# Reading a minibinder interface on a UspA domain

The target is a UspA domain-containing protein from Cellulomonas, a member of the universal stress protein family. Its binding site combines an arginine-rich helical stretch with neighbouring loops.

Target sequence: MAHRVLLVANRTLGSEEVAAAVRERVAAGGTELWIVVPVEVPQGQGAVSVAGAAPAGEILPVRNRAPDARAYDLAERRLQEARDRFGALGVPVGGEVGDVDPFKAVSTAMGRHEFAEVVVSTLPRAVSHWLRVDLPSRVHRRFKVPVTTVTGRDA

Starting minibinder, 91 residues: SEEEEIMRVARRLYDFFRRNKGLSREEFLRRLYEFLEEHGFDPEPFREYDYVPDDPEDLVYLFILIYFPDLYPRYKYIDYDEMAERLMRYA

Computed backbone of the complex, before any changes:
Amino acid sequence: MAHRVLLVANRTLGSEEVAAAVRERVAAGGTELWIVVPVEVPQGQGAVSVAGAAPAGEILPVRNRAPDARAYDLAERRLQEARDRFGALGVPVGGEVGDVDPFKAVSTAMGRHEFAEVVVSTLPRAVSHWLRVDLPSRVHRRFKVPVTTVTGRDA
Amino acid sequence: SEEEEIMRVARRLYDFFRRNKGLSREEFLRRLYEFLEEHGFDPEPFREYDYVPDDPEDLVYLFILIYFPDLYPRYKYIDYDEMAERLMRYA
């Protein structure tokens, strides 16, 4: 039986911390990987962007704005780069760009596939909105699967 | 006790969700912020999240996490059925 892992990440998807977590699981054998990349929303604008503001999603809460084409392009680029990187390890790697709400993104994947575990990869607690709302515990409570949190750098 | 008082508000929040779950996102959030103010909580932390959970238990977990983070570890792994049972003890 394959051990299918759901990896939820956006900003840290290219990090060494995520790569190490994936390599560990690949080394254990029988691993298939499914990657969900939640979209980030451009920071709320009237007519003026605030210098230095991060897009909403992983760092800042989402506010009344829909993702634009560049947000989707970035998520697709992150996904494709990860698929190439982890596909080189010789395991099946699939994935999808997900809803700006990471819980909805996870829920969509959970509705289509069975997973043995979830790995949530995100920035440290001091800056990660996903950790401030305790996304890992919420996934565990809803879907009754093991959840591992990997804290990494923006990459 | 203080925890009992917190859990009574959590029970009312649980019931609030169930009464209002059919509303639009905007109307639900407006009523939620009114609920929080009426019970003595600054809604600004909730406004920053701009978030409507799918289940009333998730709203309760978030409420405890935001306003009573020292208490939250006691609840974070309690499943939905057990949380609902605990809340029913507080009327």

Every structure and binding effect here is computed rather than measured, so any of them may be mistaken. Each trial makes replacements in the parent sequence, the best binder so far, and is judged against it.

## Trial 1: Y80F

Binder Y80, in helix 5, rests against target R141 and R142. Does binding rise when Y80F removes its hydroxyl?

Prediction: No, it falls. F80 keeps both contacts, and binder D81 gains a salt bridge to target K144. A polar group may suit this charged spot better than a bare ring. Y80 stays.

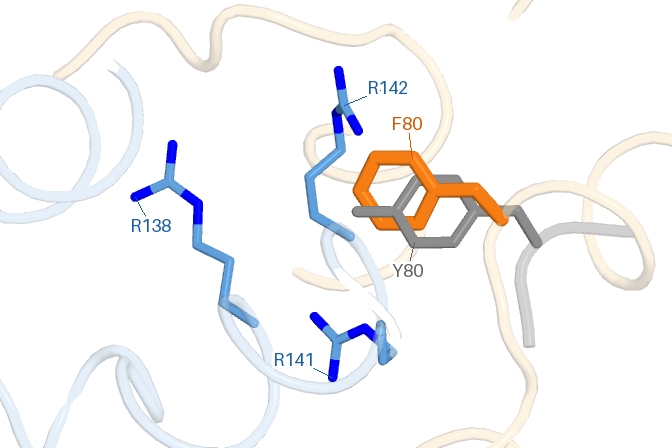
Y80F beside target R138, R141 and R142, with the old side chain gray, the new one orange and target residues blue. Each close-up shows one of several predicted models, with close polar atoms joined by dashes; the text goes by what most predictions agree on, which may be fewer bonds.

## Trial 2: E48W

Binder E48, in helix 3, grazes target P61. Is the bulky replacement E48W positive, negative or null for affinity?

Prediction: Negative, most likely. The tryptophan meets target V48, V50 and L60, and binder K76 pairs with target D134, but binder D58 loses its salt bridge to target R141. The added hydrophobic contact may come at the expense of the fit elsewhere. E48 stays.

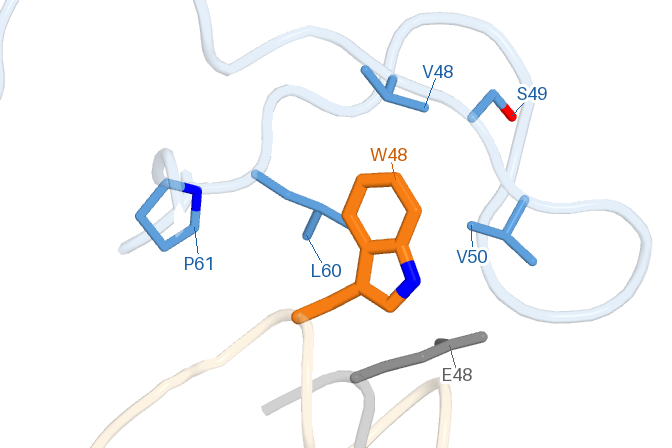
E48W with target V48, S49, V50, L60 and P61.

## Trial 3: D55Q and Y80D

Binder loop residue D55 forms a salt bridge with target R142, while binder Y80 leans on target R141 and R142. Do D55Q and Y80D together make a weaker binder?

Prediction: No, a stronger one, and both enter the parent sequence. Q55 lies against target R142 and hydrogen-bonds to it, while binder D80 and D54 form salt bridges with it. Binder D81 takes over from D79 at target K144, and binder D58 loses its bridge to target R141. Surrounding an arginine with acids plausibly helps, but neither replacement can be credited alone.

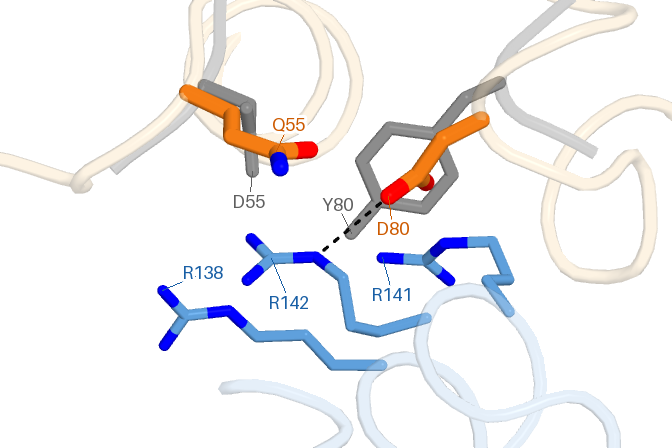
Y80D and D55Q with target R138, R141 and R142.

## Trial 4: D50L

Binder loop residue D50 only brushes target V62 and R63. Does binding rise after the hydrophobic replacement D50L?

Prediction: Yes, it rises, and L50 is carried forward. The leucine has no lasting target contact in this model, but the binder shifts and its Y51 settles against target D101. The benefit may be indirect, through placement of the loop.

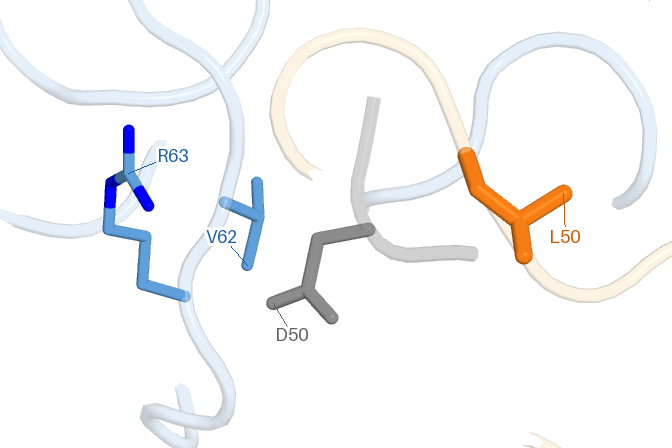
D50L near target V62 and R63.

## Trial 5: V52D

Binder V52, in the same loop, makes no consistent contact with the target. How would you rate V52D for affinity: positive, negative or null?

Prediction: Strongly negative, most likely. D52 touches target K104 and forms a salt bridge with it, and the binder moves. Perhaps valine supports a loop shape that a charged residue upsets. V52 stays.

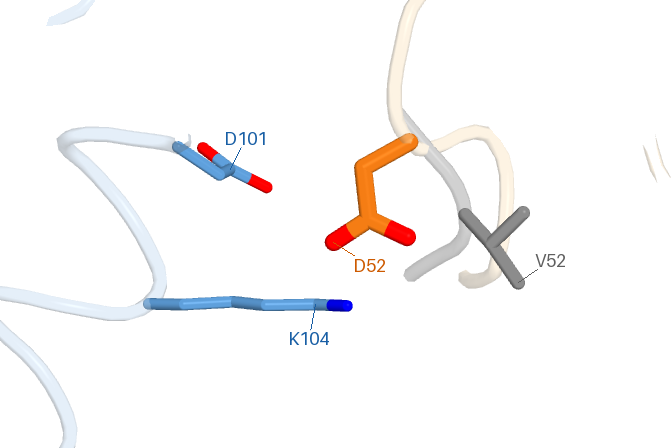
V52D with target D101 and K104.

## Trial 6: D79A

Binder loop residue D79 now has only glancing contact with target R141 and K144. Does D79A weaken binding?

Prediction: No, binding is about the same. Alanine skims the same residues, suggesting that this charge contributes little. The parent sequence keeps D79.

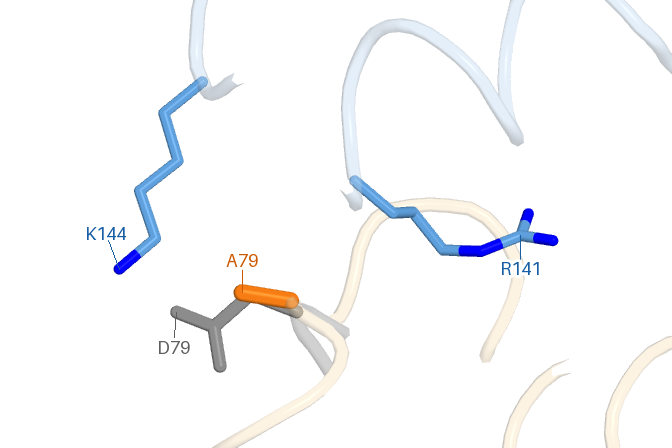
D79A near target R141 and K144.

## Trial 7: Y49W

Binder loop residue Y49 sits against target H129 and V133. Does binding rise with the larger ring of Y49W?

Prediction: No, it stays roughly flat. W49 finds no stable contact, while binder R25 meets target N64 and binder L62 meets target V133. These gains may offset the loss. Y49 stays.

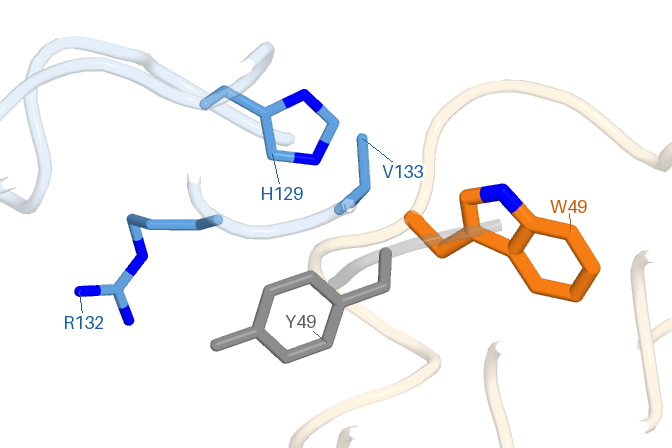
Y49W with target H129, R132 and V133.

## Trial 8: E48D

Binder E48 now just reaches target H129. Is shortening this acid through E48D positive, negative or null for affinity?

Prediction: Null, most likely. The binder repositions and D48 forms a salt bridge with target R63. The contacts do not explain why this brings no gain. E48 is retained.

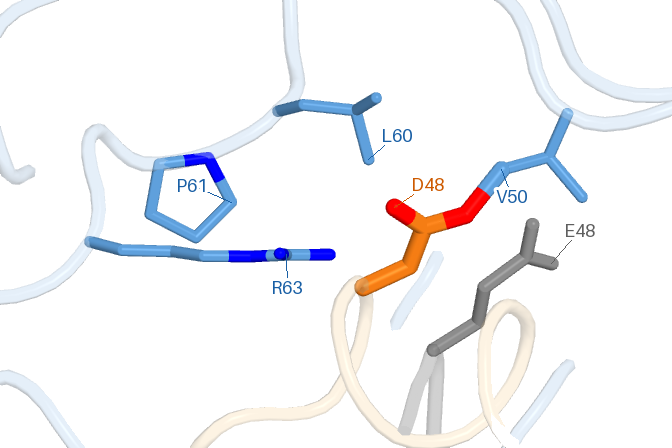
E48D with target V50, L60, P61 and R63.

## Trial 9: R25E

Binder R25, in helix 2, lightly touches target N64. Does the charge reversal R25E make a weaker binder?

Prediction: No, a stronger one, and E25 joins the parent sequence. It forms a salt bridge with target R63, the binder shifts, and its L62 rests on target V133. An acid probably complements this arginine-bearing loop better than another positive charge does.

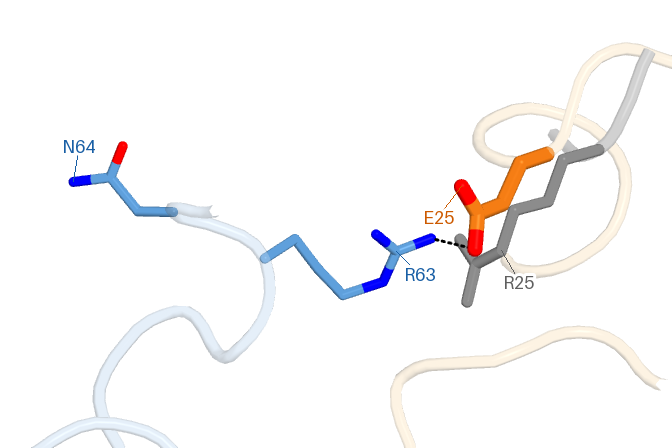
R25E beside target R63 and N64.

## Trial 10: E38R

Binder E38, also in helix 2, has no regular partner on the target. Does binding rise after the opposite reversal, E38R?

Prediction: No, it stays about level. R38 finds no partner either, so charge probably matters little this far from the interface. E38 stays.

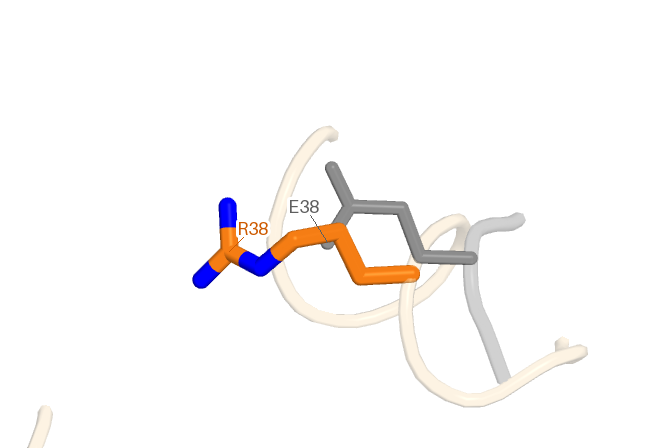
E38R, with no target residue close enough to draw.

## Trial 11: E44I and I78L

Binder E44, in helix 3, lacks lasting target contact, and binder loop residue I78 grazes target R141. Are E44I and I78L together positive, negative or null for affinity?

Prediction: Negative, most likely, and neither is kept. Contacts at both positions are unchanged. Binder D79 gains a salt bridge to target K144, while binder D80 loses the one it now makes to target R141. That exchange may be unfavorable, but it cannot be traced to either replacement.

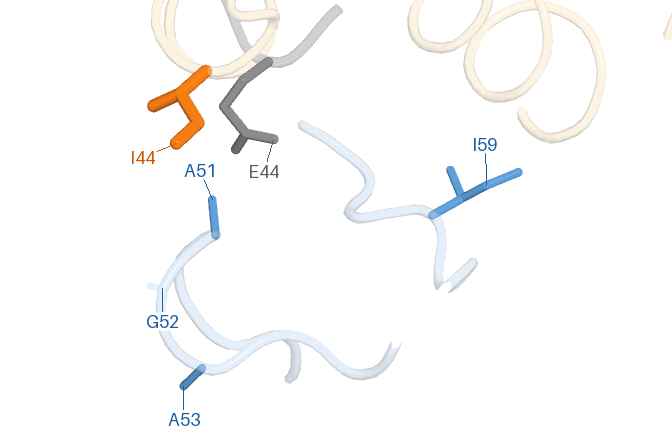
E44I near target A51, G52, A53 and I59.

## Trial 12: Y61K

Binder Y61, in helix 4, lies against target R141. Does Y61K make a weaker binder?

Prediction: Yes, much weaker, so Y61 stays. Lysine still contacts target R141, bringing two positive charges together. Binder D80 loses both arginine bridges, and binder Q55 leaves target R142. New contacts from binder D54, D58 and K76 do not compensate. Repulsion and loss of the ring probably both contribute.

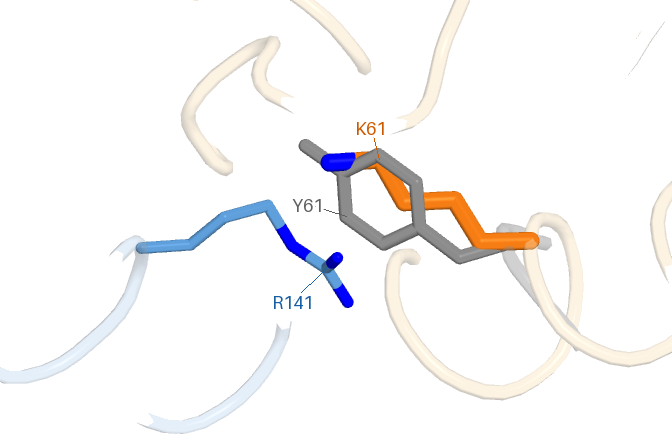
Y61K beside target R141.

## Trial 13: Q55D and Y61Q

Binder Q55 rests on target R142, and binder Y61 on target R141. Does binding rise when Q55D restores the original acid and Y61Q introduces a neutral amide?

Prediction: No, it falls, and both are dropped. D55 pairs with target R142, Q61 still touches target R141, and binder D58 gains a bridge to the latter. However, the binder shifts and its D80 again loses both bridges. This recurrence suggests that the tyrosine helps position the arginines, although Q55D may share responsibility.

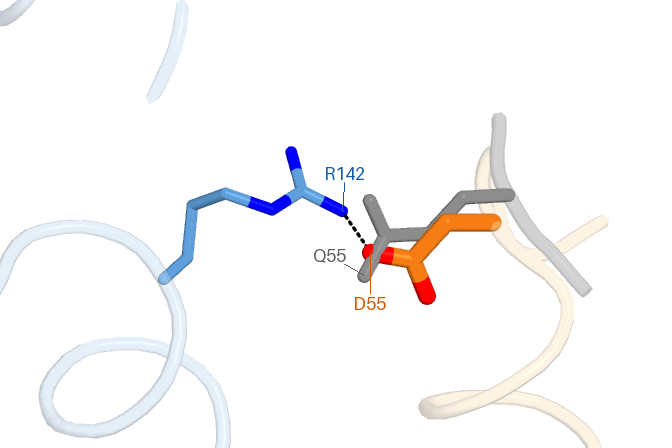
Q55D beside target R142.

## Trial 14: D58S and L62M

In helix 4, binder D58 lies against target R138 and forms salt bridges with target R138 and R142, while binder L62 contacts target V133. Would you rate D58S with L62M as positive, negative or null for affinity?

Prediction: Negative, most likely, so the parent sequence stands. M62 keeps its contact, but S58 offers only a hydrogen bond to target R142. Binder D54, D79 and D81 gain contacts, while binder Y51 loses packing on target V100 and binder D80 its bridge to target R141. The missing charge is a plausible cause, though methionine may also matter.

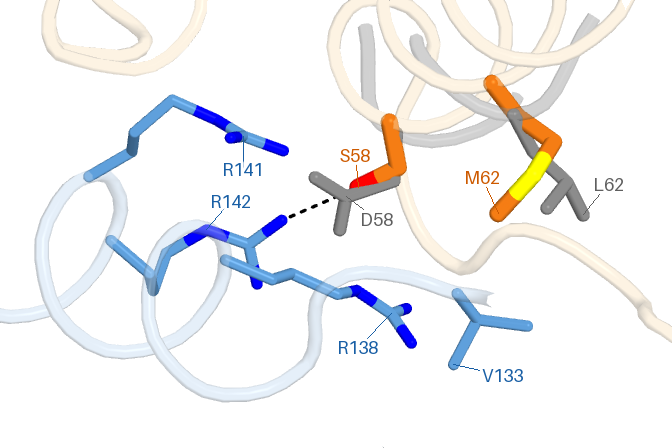
D58S and L62M with target V133, R138, R141 and R142.

## Trial 15: Y51F

Binder loop residue Y51 nestles against target V100 and D101, hydrogen-bonding to the valine's backbone. Does Y51F weaken binding?

Prediction: No, binding is essentially unchanged. The binder shifts and the hydrogen bond disappears, but F51 keeps both packing contacts, suggesting that the hydroxyl is dispensable. The parent sequence retains Y51.

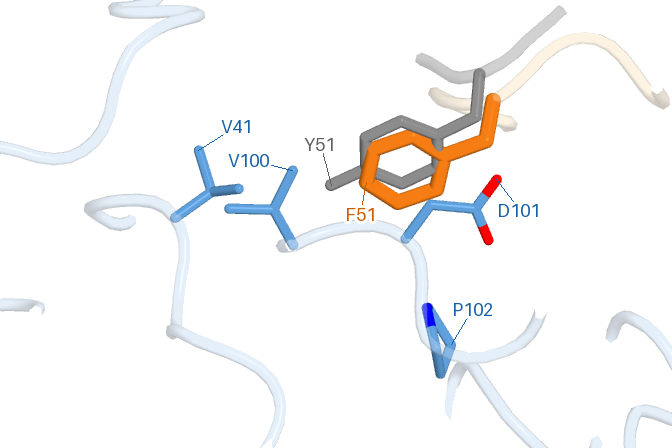
Y51F with target V41, V100, D101 and P102.

## Trial 16: Y77S

Binder loop residue Y77 skims target S137 and H140. Does binding rise when Y77S removes the ring?

Prediction: No, it stays about flat, and Y77 remains. Serine has no lasting target contact. Elsewhere, gains such as a bridge from binder D54 to target R138 accompany losses such as the contact of binder L62 with target V133. The ring appears peripheral.

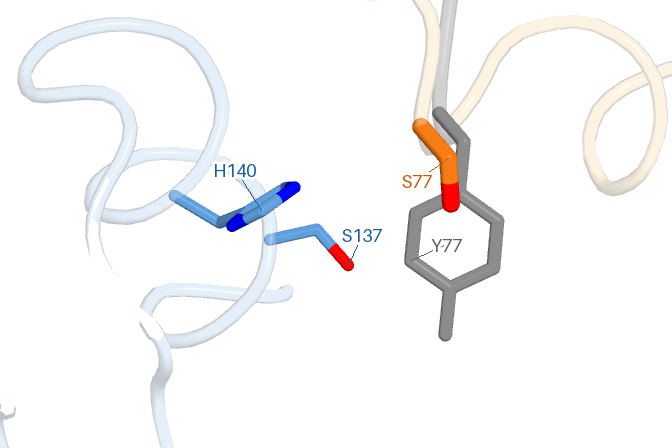
Y77S near target S137 and H140.

## Trial 17: Q55A and Y72S

Binder Q55 contacts target R142. Binder loop residue Y72 hydrogen-bonds to target D134 and R141 and lies against that aspartate. Is shrinking both, through Q55A and Y72S, positive, negative or null for affinity?

Prediction: Strongly negative, most likely, and neither is kept. A55 hardly reaches target R142, and S72 loses the tyrosine's contacts. The binder shifts, breaking the bridges from its E25 to target R63 and its D80 to target R141, though its D79 pairs with target K144. Y72 may be an anchor, but this trial does not isolate it.

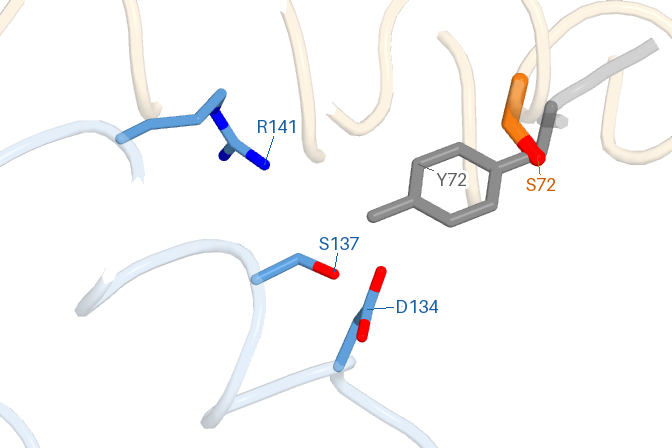
Y72S with target D134, S137 and R141.

## What this target wants from a binder

The best design carries R25E, D50L, D55Q and Y80D. It is predicted to bind far better than the starting minibinder, and its interface is modelled with confidence.

Final sequence: SEEEEIMRVARRLYDFFRRNKGLSEEEFLRRLYEFLEEHGFDPEPFREYLYVPDQPEDLVYLFILIYFPDLYPRYKYIDDDEMAERLMRYA

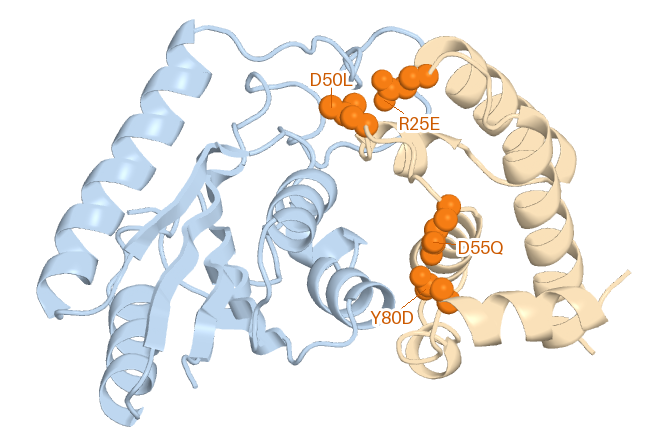
The whole final complex, with the target pale blue, the binder pale orange and side chains that differ from the start as orange spheres.

The predictions favor acids facing the target's arginines. Binder D54, D58 and D80 gather around target R142, with D58 also reaching target R138 and D80 reaching target R141. Binder Q55 packs alongside, while binder E25 pairs with target R63 and binder E48 with target R132.

They also favor keeping the binder's aromatic Y61 against target R141, Y72 linking target D134 and R141, and either tyrosine or phenylalanine at position 51. Leucines supply hydrophobic contact: in the final model, binder L62 and L65 cover target V133, and binder L50 meets target V62 and R63.

On the binder, the predictions discourage lysine at 61, aspartate at 52, tryptophan at 48 and phenylalanine at 80, as well as the paired replacements that remove D58 or Y72. A new salt bridge alone is no promise of better modelled binding, so judge each one by what happens to the rest of the interface.